The starting design is an antibody Fv modelled against an ArnR1-like winged helix-turn-helix domain-containing protein from Lentisphaera.

Target sequence: MNDELYRQQIEGLDYQHFLVLYWTMVAEDKREGYNITNVFDDLKLSGVTRTKQSAVSYVETLKYLQFIELREQRNRKSLYLTEHGAKALMRLGEKFDILKSNYLETVK

Starting design: VH: DVQLVESGGGLVQPGGSLRLSCTVSGIIFSYDPTTWVRQAPGKGLEYIGYINSGGDTSYADSVKGRFTISKDTSKNTVYLQMNSLRAEDTAVYYCARFIVFLQAFALWGQGTLVTVSS VL: DIQMTQSPSTLSASVGDRVTITCQSSQNIELSYRLSWYQQKPGKAPKLLIYWASRLASGVPSRFSGSGSGTEFTLTISSLQPDDFATYYCAGDFGASRFTFGQGTKLEIK

The two are predicted to dock like this:
Amino acid sequence: MNDELYRQQIEGLDYQHFLVLYWTMVAEDKREGYNITNVFDDLKLSGVTRTKQSAVSYVETLKYLQFIELREQRNRKSLYLTEHGAKALMRLGEKFDILKSNYLETVK
Amino acid sequence: DVQLVESGGGLVQPGGSLRLSCTVSGIIFSYDPTTWVRQAPGKGLEYIGYINSGGDTSYADSVKGRFTISKDTSKNTVYLQMNSLRAEDTAVYYCARFIVFLQAFALWGQGTLVTVSS
Amino acid sequence: DIQMTQSPSTLSASVGDRVTITCQSSQNIELSYRLSWYQQKPGKAPKLLIYWASRLASGVPSRFSGSGSGTEFTLTISSLQPDDFATYYCAGDFGASRFTFGQGTKLEIK
Repeated sequence: MNDELYRQQIEGLDYQHFLVLYWTMVAEDKREGYNITNVFDDLKLSGVTRTKQSAVSYVETLKYLQFIELREQRNRKSLYLTEHGAKALMRLGEKFDILKSNYLETVK
Repeated sequence: DVQLVESGGGLVQPGGSLRLSCTVSGIIFSYDPTTWVRQAPGKGLEYIGYINSGGDTSYADSVKGRFTISKDTSKNTVYLQMNSLRAEDTAVYYCARFIVFLQAFALWGQGTLVTVSS
Repeated sequence: DIQMTQSPSTLSASVGDRVTITCQSSQNIELSYRLSWYQQKPGKAPKLLIYWASRLASGVPSRFSGSGSGTEFTLTISSLQPDDFATYYCAGDFGASRFTFGQGTKLEIK
């Protein structure tokens, strides 16, 4: 795998892509399906999108980069992380997790 | 440290109006919405509504059409405009940050009391 | 309307007891990570105890735990301490900005 190409892929992603990868991971840990409607609901709360079409666009970007895959579950397509996507989440998380970590410490 | 401070509570007559403020101090994570939650004396918590970073709002059915949430980003302040107040709106009003990453109301102000009485 | 019903509404217990509080929703919470638990003492704001149904918030003692999925969730305190006498609330996000709190469970000293 070309590390420079991978770095360029990650560099082009924004906070909304991080959120989609992150919630996909959390849902997988709970053995629950994470679908496009769930993505839209989470992104809307965060204020990064107002439309379901934008949420679809973010998911399609991650699917095209092979960071996620869609699987059929109960007549719905659910998001699942690939191994490649899990690595991307870790790298994106370094930037955003630092802010999240500091923020969570303030709730003590 | 992040702190939320509500203000503007007080006594108001039925049919009256009141504006509450929620001022945020400390590090602000702009992607988390600010919410209002109220608690009538001796009762449980009731979600009222939110405003997100993009300025979009949502309201519980019990207050829709009477309450409006807005913000002034330059002052780090969120407002709750309450119109057509009723006795059942008597409550302590909390502002709280819903932290999307946690999917939880993780930061709360101290609350401000609104009493609607003749 | 979405309702969350906590059981019991009031619970009397002694220091050292194991306590379980149940939160039942009228609709399925599709994603259990959208379920959280709060502690509130008289005259104070609520405090987050548990997020993602089961993860302890920062500074919360390990005697607290949470579990559940779908329509039924539980909060457990393994060995009650004097500081734990309070009112407890669950809260859920049912999607499309539908947030609901349970009615609360008051935990009293026996």

Numbering runs sequentially along each chain, not by an antibody scheme. Binder residues are marked VH or VL, and the rest belong to the target. All structures and binding effects here are predicted by computation, and none has been measured.

The Fv sits across a largely helical surface. Several side chains, including VH Y50, VH F98, VH V100 and VL F99, gather around target L45, while CDR-H2 follows the target from K44 to R50. CDR-H1 and CDR-H3 reach target Y15, F18, Y22 and Y103. VL lays aromatic rings against target W23 and V26 and makes polar contacts with target E32, N38 and D42. This design is our first template, the running best on which each candidate is built and against which it is judged.

## Candidate 1: VL D93R

Q: Does VL D93R, in CDR-L3, impair binding to the target?

A: No, it is predicted to improve binding. The aspartate only grazes target L45, whereas arginine rests against it and forms a salt bridge with target D42. Nearby, VL A96 trades a backbone hydrogen bond to target D41 for packing. Removing a negative charge from an acidic neighbourhood may matter as much as adding the bridge, or more. This candidate becomes the template.

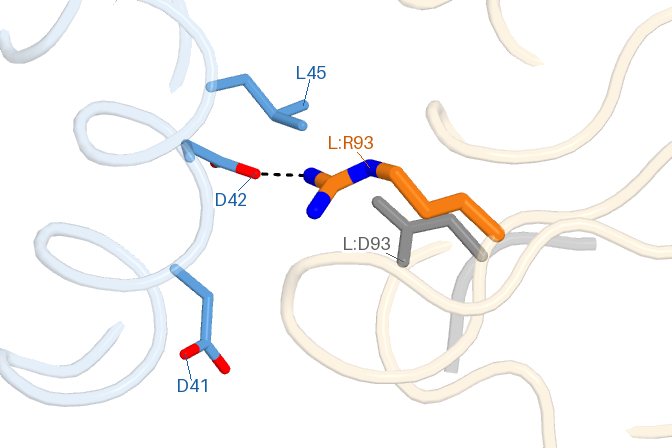
VL D93R beside target D41, D42 and L45, with the old side chain gray, the new one orange and target residues blue. Dashes in these pictures mark polar contacts in a single prediction; some don't hold up in repeat predictions, and the text doesn't count them.

## Candidate 2: VH Y50F and N52R

Q: How would you categorise VH Y50F with VH N52R, both in CDR-H2: affinity-enhancing, affinity-reducing or affinity-neutral?

A: Strongly affinity-reducing, by prediction. VH F50 loses the tyrosine's contact with target L45. VH R52 keeps the hydrogen bond to the target K44 backbone and reaches L45, but VH S53 and VH G54 lose their hydrogen bonds, and VH P33 leaves target L45. The long arginine may disturb a closely fitted loop, though the two changes cannot be separated.

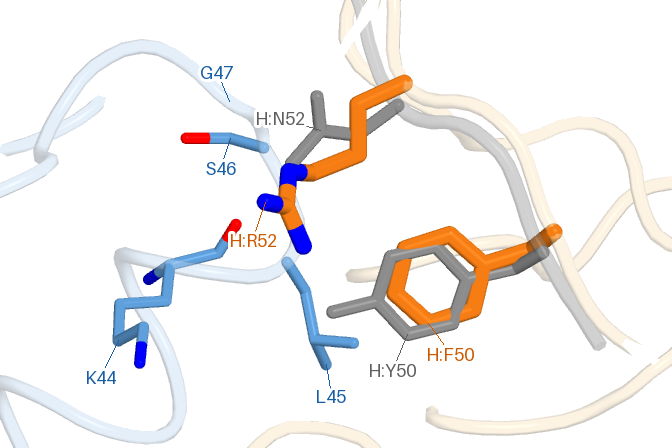
VH N52R and VH Y50F with target K44, L45, S46 and G47.

## Candidate 3: VH G55D and I99Q

Q: Do VH G55D in CDR-H2 and VH I99Q in CDR-H3 reduce affinity?

A: No, they leave predicted affinity about as it is. The aspartate, like the glycine, hardly reaches target R50, so no salt bridge forms. Glutamine lies against target Y103 as isoleucine does, suggesting that this contact tolerates a polar side chain. The template stays.

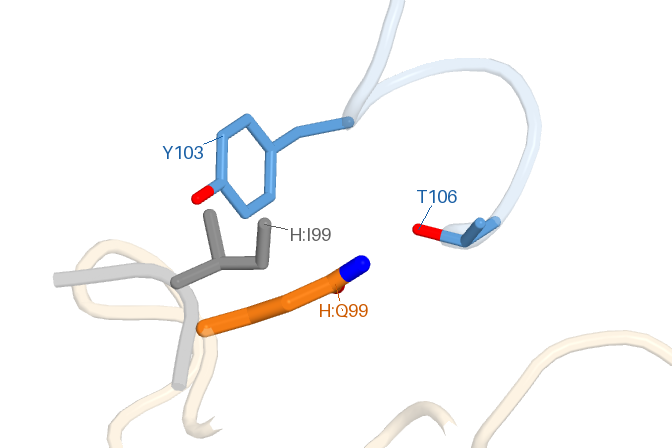
VH I99Q with target Y103 and T106.

## Candidate 4: VH Y31F and N52D

Q: Is binding better after VH Y31F in CDR-H1 and VH N52D in CDR-H2, or not?

A: Not better; essentially unchanged in the model. Phenylalanine keeps the contacts with target Y15 and V48 without a hydroxyl. VH D52 exchanges the hydrogen bond to the target K44 backbone for a salt bridge with target R50, while some packing around target L45 is lost. Gains and losses may cancel, and neither change is kept.

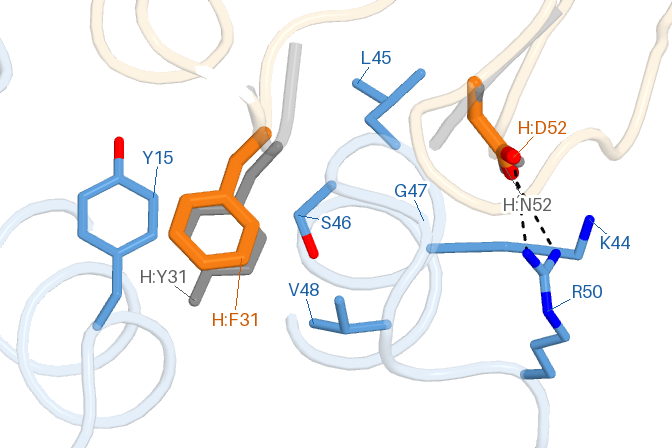
VH Y31F and VH N52D with target Y15, K44 through V48, and R50.

## Candidate 5: VH F101Y and VL S32Y

Q: Briefly: VH F101Y in CDR-H3, VL S32Y in CDR-L1, and binding?

A: The pair is predicted to impair it severely. VH Y101 retains target F18, Y22 and K100 but loses L19. VL Y32 still touches target K30 and E32, but without the serine's hydrogen bonds to E32. Bonds from VL Y33 to target D42 and from VL W52 to target K30 also vanish. A disrupted polar network could be responsible, as could a hydroxyl in a hydrophobic patch.

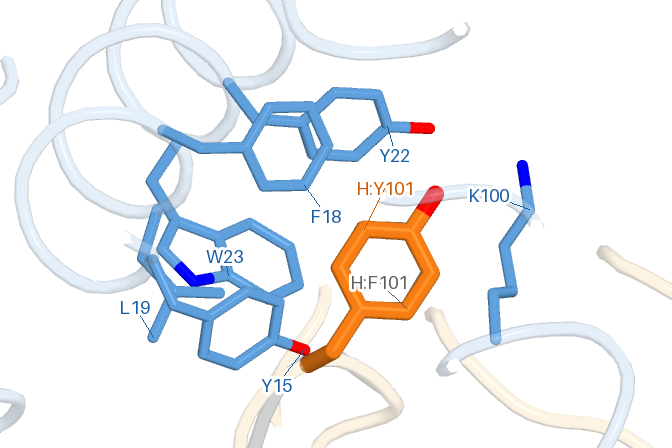
VH F101Y among target Y15, F18, L19, Y22, W23 and K100.

## Candidate 6: VH N52W and VL G95K

Q: Which tag fits VH N52W in CDR-H2 with VL G95K in CDR-L3: better, worse or tie?

A: Worse, by a large computed margin. The Fv adopts a different pose. VH position 52 leaves target K44, S46 and G47 for D29 and K30, and VL K95 finds no stable partner where glycine skims target D41. Tryptophan may be too large for the original site, although the lysine could contribute.

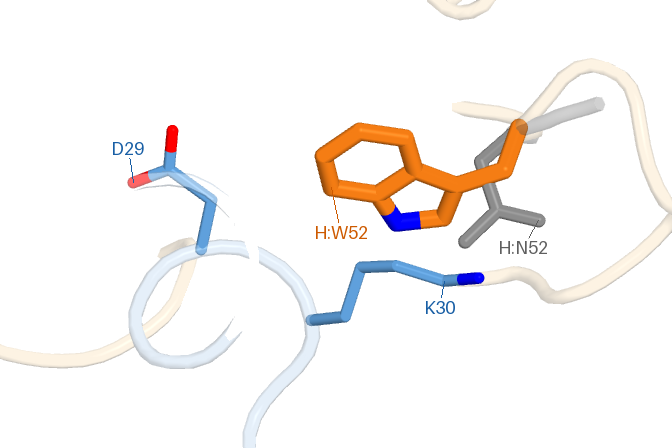
VH N52W with target D29 and K30, the old binder laid onto the new pose.

## Candidate 7: VL L31A

Q: Does VL L31A, in CDR-L1, impair binding?

A: Yes, predicted binding is impaired. Leucine fits against target Y34 and N38, while alanine loses both and merely brushes target E32. New hydrogen bonds elsewhere do not make up the difference. Since this change comes alone, we can reasonably infer that the leucine's nonpolar bulk is useful.

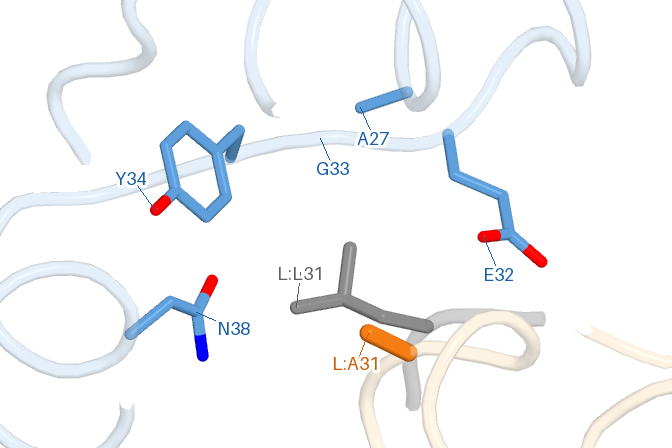
VL L31A with target A27, E32, G33, Y34 and N38.

## Candidate 8: VH D56N

Q: Is VH D56N, in CDR-H2, affinity-enhancing, affinity-reducing or affinity-neutral?

A: Affinity-reducing, as modelled. Asparagine is about the size of aspartate and still lies against target R50, but a neutral amide cannot keep the salt bridge. The charge therefore appears to be what counts.

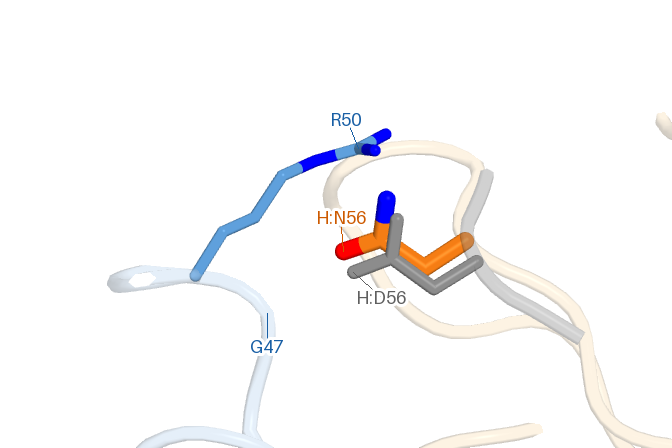
VH D56N with target G47 and R50.

## Candidate 9: VH S53A and VL R93L

Q: Do VH S53A in CDR-H2 and VL R93L in CDR-L3 reduce affinity?

A: No, computed affinity stays about level. Alanine gives up the hydrogen bond to the target S46 backbone. Leucine gives up the salt bridge with target D42 and most of the contact with L45, while VL R34 gains a bond to the target N38 backbone. A tie with a neutral residue suggests that the gain from VL D93R owes much to removing the aspartate, though the paired change leaves doubt. The template keeps VH S53 and VL R93.

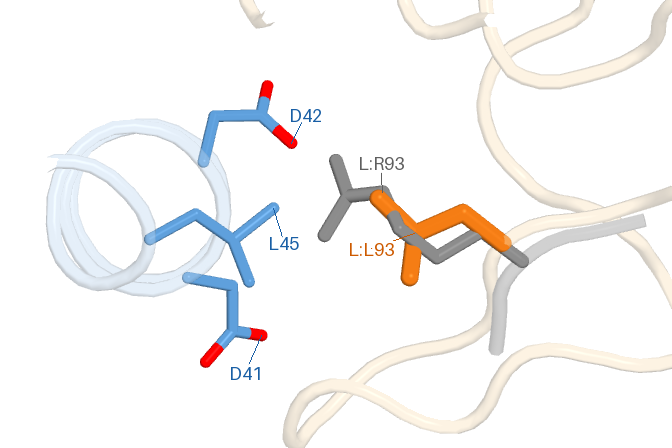
VL R93L with target D41, D42 and L45.

## Candidate 10: VH F29Y and V100Y

Q: Is binding better after VH F29Y in CDR-H1 and VH V100Y in CDR-H3, or not?

A: It is not. Predicted binding is worse, and the pose changes. VH Y29 loses the contact with target L99. Where valine sits against target W23 and L45, VH Y100 meets target V26 and hydrogen-bonds to D29. A large ring may not fit the valine's space, but neither change is tested alone.

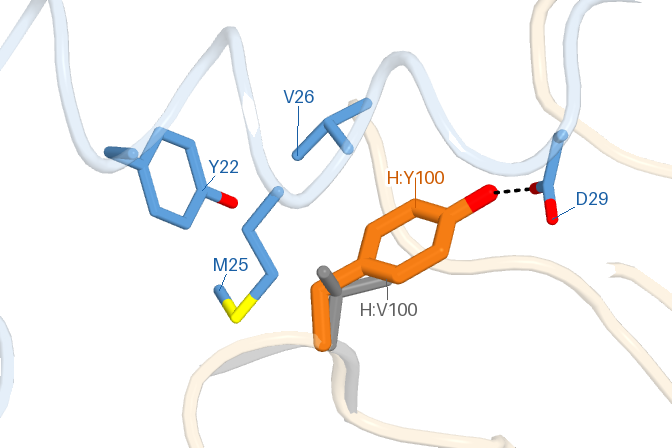
VH V100Y with target Y22, M25, V26 and D29, the old binder laid onto the new pose.

## Candidate 11: VH F29S and G54N

Q: In brief, what do VH F29S in CDR-H1 and VH G54N in CDR-H2 do to binding?

A: They have little predicted effect. Serine surrenders most of the contact with target L99. Asparagine preserves the backbone hydrogen bond to target R50, adds one to the target G47 backbone and leans on both residues. The changes may offset each other, or both may matter little. Neither is carried forward.

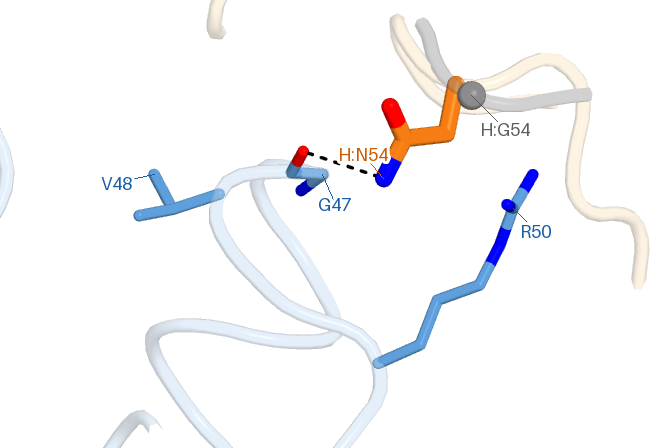
VH G54N with target G47, V48 and R50.

## Candidate 12: VH S53A and VL L31T

Q: Better, worse or tie for VH S53A in CDR-H2 with VL L31T in CDR-L1?

A: Worse, in the prediction. Alanine again loses the bond to target S46, and threonine only skims target Y34 and N38, where leucine nestles. Because VH S53A appears in an earlier tie and VL L31A hurts alone, the missing leucine is the likelier cause.

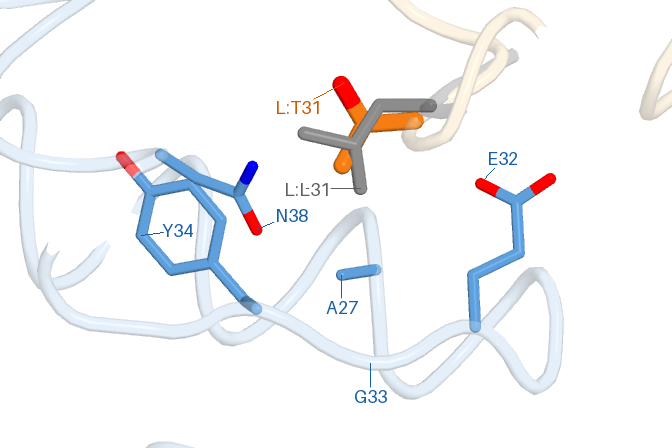
VL L31T with target A27, E32, G33, Y34 and N38.

## Candidate 13: VL S58N

Q: Does VL S58N, in CDR-L2, impair binding?

A: No; modelled binding is left intact. Serine touches K108, the last residue of the target chain, while asparagine makes only glancing contact with target E105. This peripheral site seems to contribute little, and the template stands.

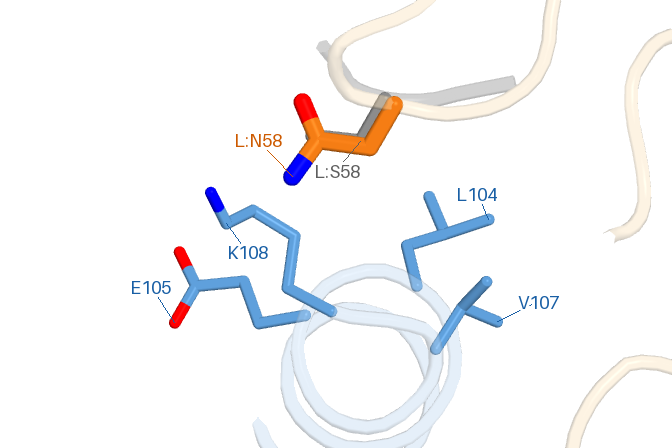
VL S58N with target L104, E105, V107 and K108.

## Candidate 14: VL G95R

Q: Where does VL G95R, in CDR-L3, belong: affinity-enhancing, affinity-reducing or affinity-neutral?

A: It is predicted to be affinity-reducing. Like glycine, arginine scarcely meets target D41 and forms no salt bridge, and neighbouring VL A96 loses its packing there. The contacts explain little more; perhaps the loop needs glycine's small size or flexibility.

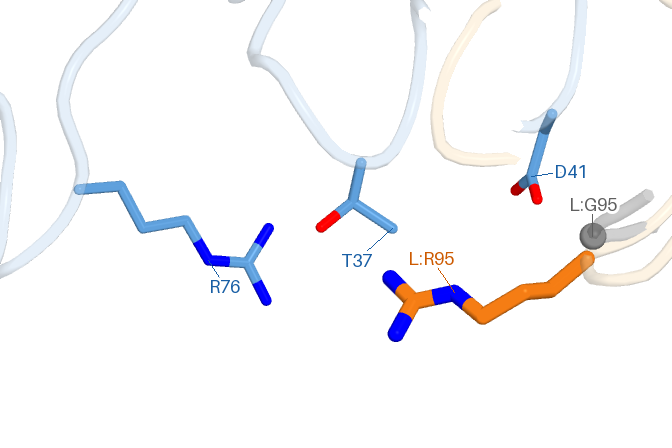
VL G95R with target T37, D41 and R76.

## Candidate 15: VL A96K

Q: Does VL A96K, in CDR-L3, reduce affinity?

A: Yes, it reduces predicted affinity. Alanine touches only target D41, whereas lysine forms a salt bridge with it and also reaches target F40 and K44. These richer contacts do not explain the result. One possibility is that immobilising a lysine and stripping away its water costs more than the contacts return.

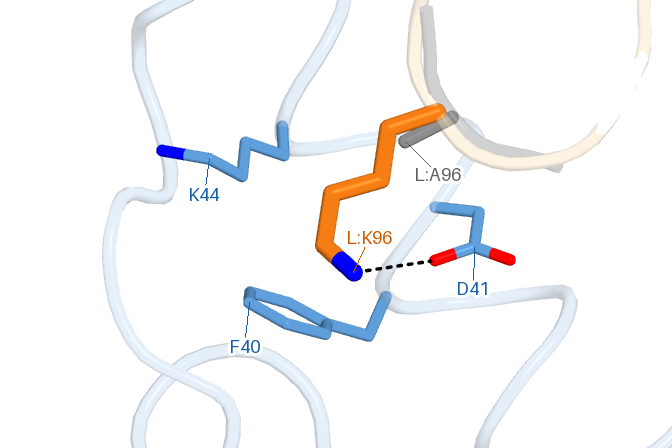
VL A96K with target F40, D41 and K44.

## Candidate 16: VH V100I and F101L

Q: Is binding better after VH V100I and VH F101L, both in CDR-H3, or not?

A: Better, yes, as computed. Isoleucine keeps target L45 and exchanges W23 for S46, while VL W52 picks up target W23. Leucine keeps target F18 and Y22, releases L19 and K100, and gains a hydrogen bond from its backbone to target Y22. These aliphatic side chains may let the loop settle more comfortably, though neither can take the credit alone. Both enter the template.

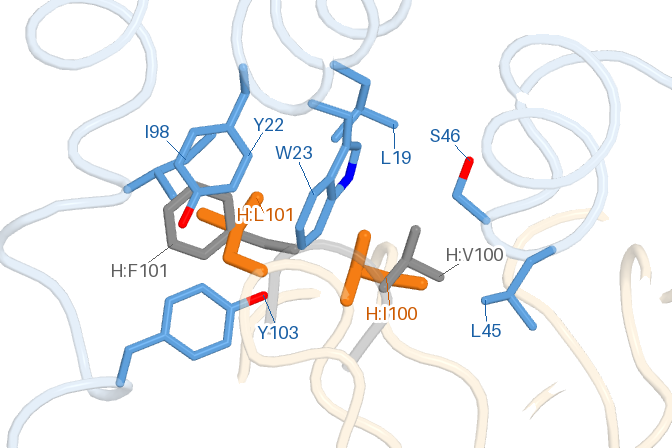
VH F101L and VH V100I with target L19, Y22, W23, L45, S46, I98 and Y103.

## Candidate 17: VH F29S

Q: Briefly: VH F29S, in CDR-H1, and binding?

A: No appreciable effect is predicted. In this template the phenylalanine contacts target Y15, I98 and Y103. Serine touches target L99 instead, and VH D32 loses its hydrogen bond to target Y103. Despite its contacts, the ring appears dispensable. The template is retained.

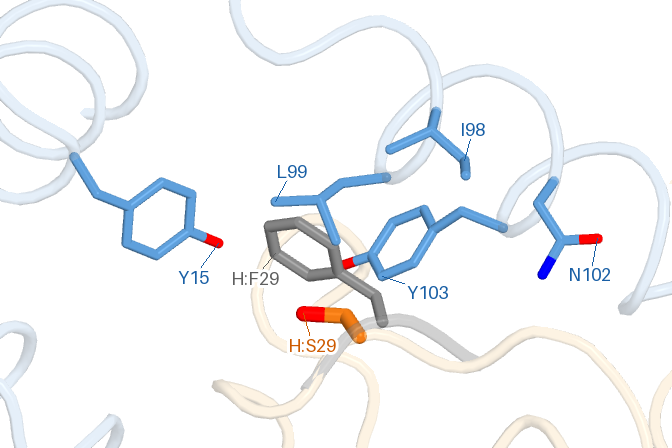
VH F29S with target Y15, I98, L99, N102 and Y103.

## The resulting design

The best design is candidate 16, carrying VL D93R, VH V100I and VH F101L. It is predicted to bind far better than the start, with a confidently modelled interface.

Final design: VH: DVQLVESGGGLVQPGGSLRLSCTVSGIIFSYDPTTWVRQAPGKGLEYIGYINSGGDTSYADSVKGRFTISKDTSKNTVYLQMNSLRAEDTAVYYCARFIILLQAFALWGQGTLVTVSS VL: DIQMTQSPSTLSASVGDRVTITCQSSQNIELSYRLSWYQQKPGKAPKLLIYWASRLASGVPSRFSGSGSGTEFTLTISSLQPDDFATYYCAGRFGASRFTFGQGTKLEIK

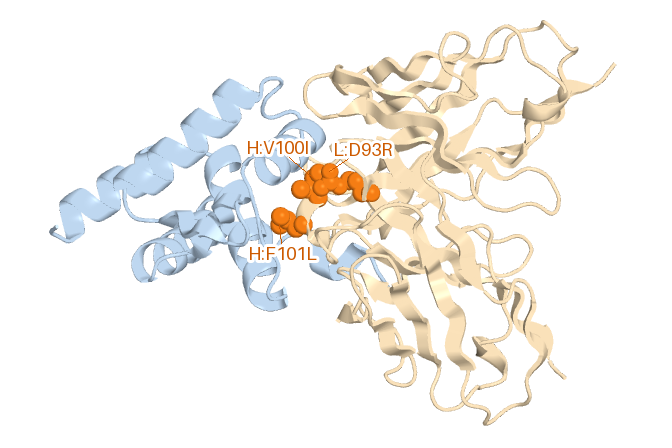
The whole final complex, with the target pale blue, the binder pale orange and side chains that differ from the start as orange spheres.

## What this target wants

The predictions favor a hydrophobic centre of well-fitted side chains. Target L45 is surrounded by VH P33, VH Y50, VH F98, VH I100 and VL F99, while VH L101 meets target F18 and Y22. Isoleucine with leucine is the best pairing tried at VH 100 and 101. At VL 31, leucine against target Y34 and N38 is preferred to shorter residues.

Around that centre, they favor an acid at VH 56 facing target R50, and no acid at VL 93 near target D42, where arginine serves and leucine appears tolerated. Compact residues suit the close-lying loops: asparagine or aspartate at VH 52, glycine at VL 95, alanine at VL 96 and probably serine at VL 32. There is more latitude at VH 29, VH 55, VH 99 and VL 58.

The predictions discourage long basic side chains at VL 95 and 96, even beside acidic target D41. On the less certain evidence of paired changes, they also discourage bulky residues at VH 52 and tyrosine at VH 100, VH 101 or VL 32.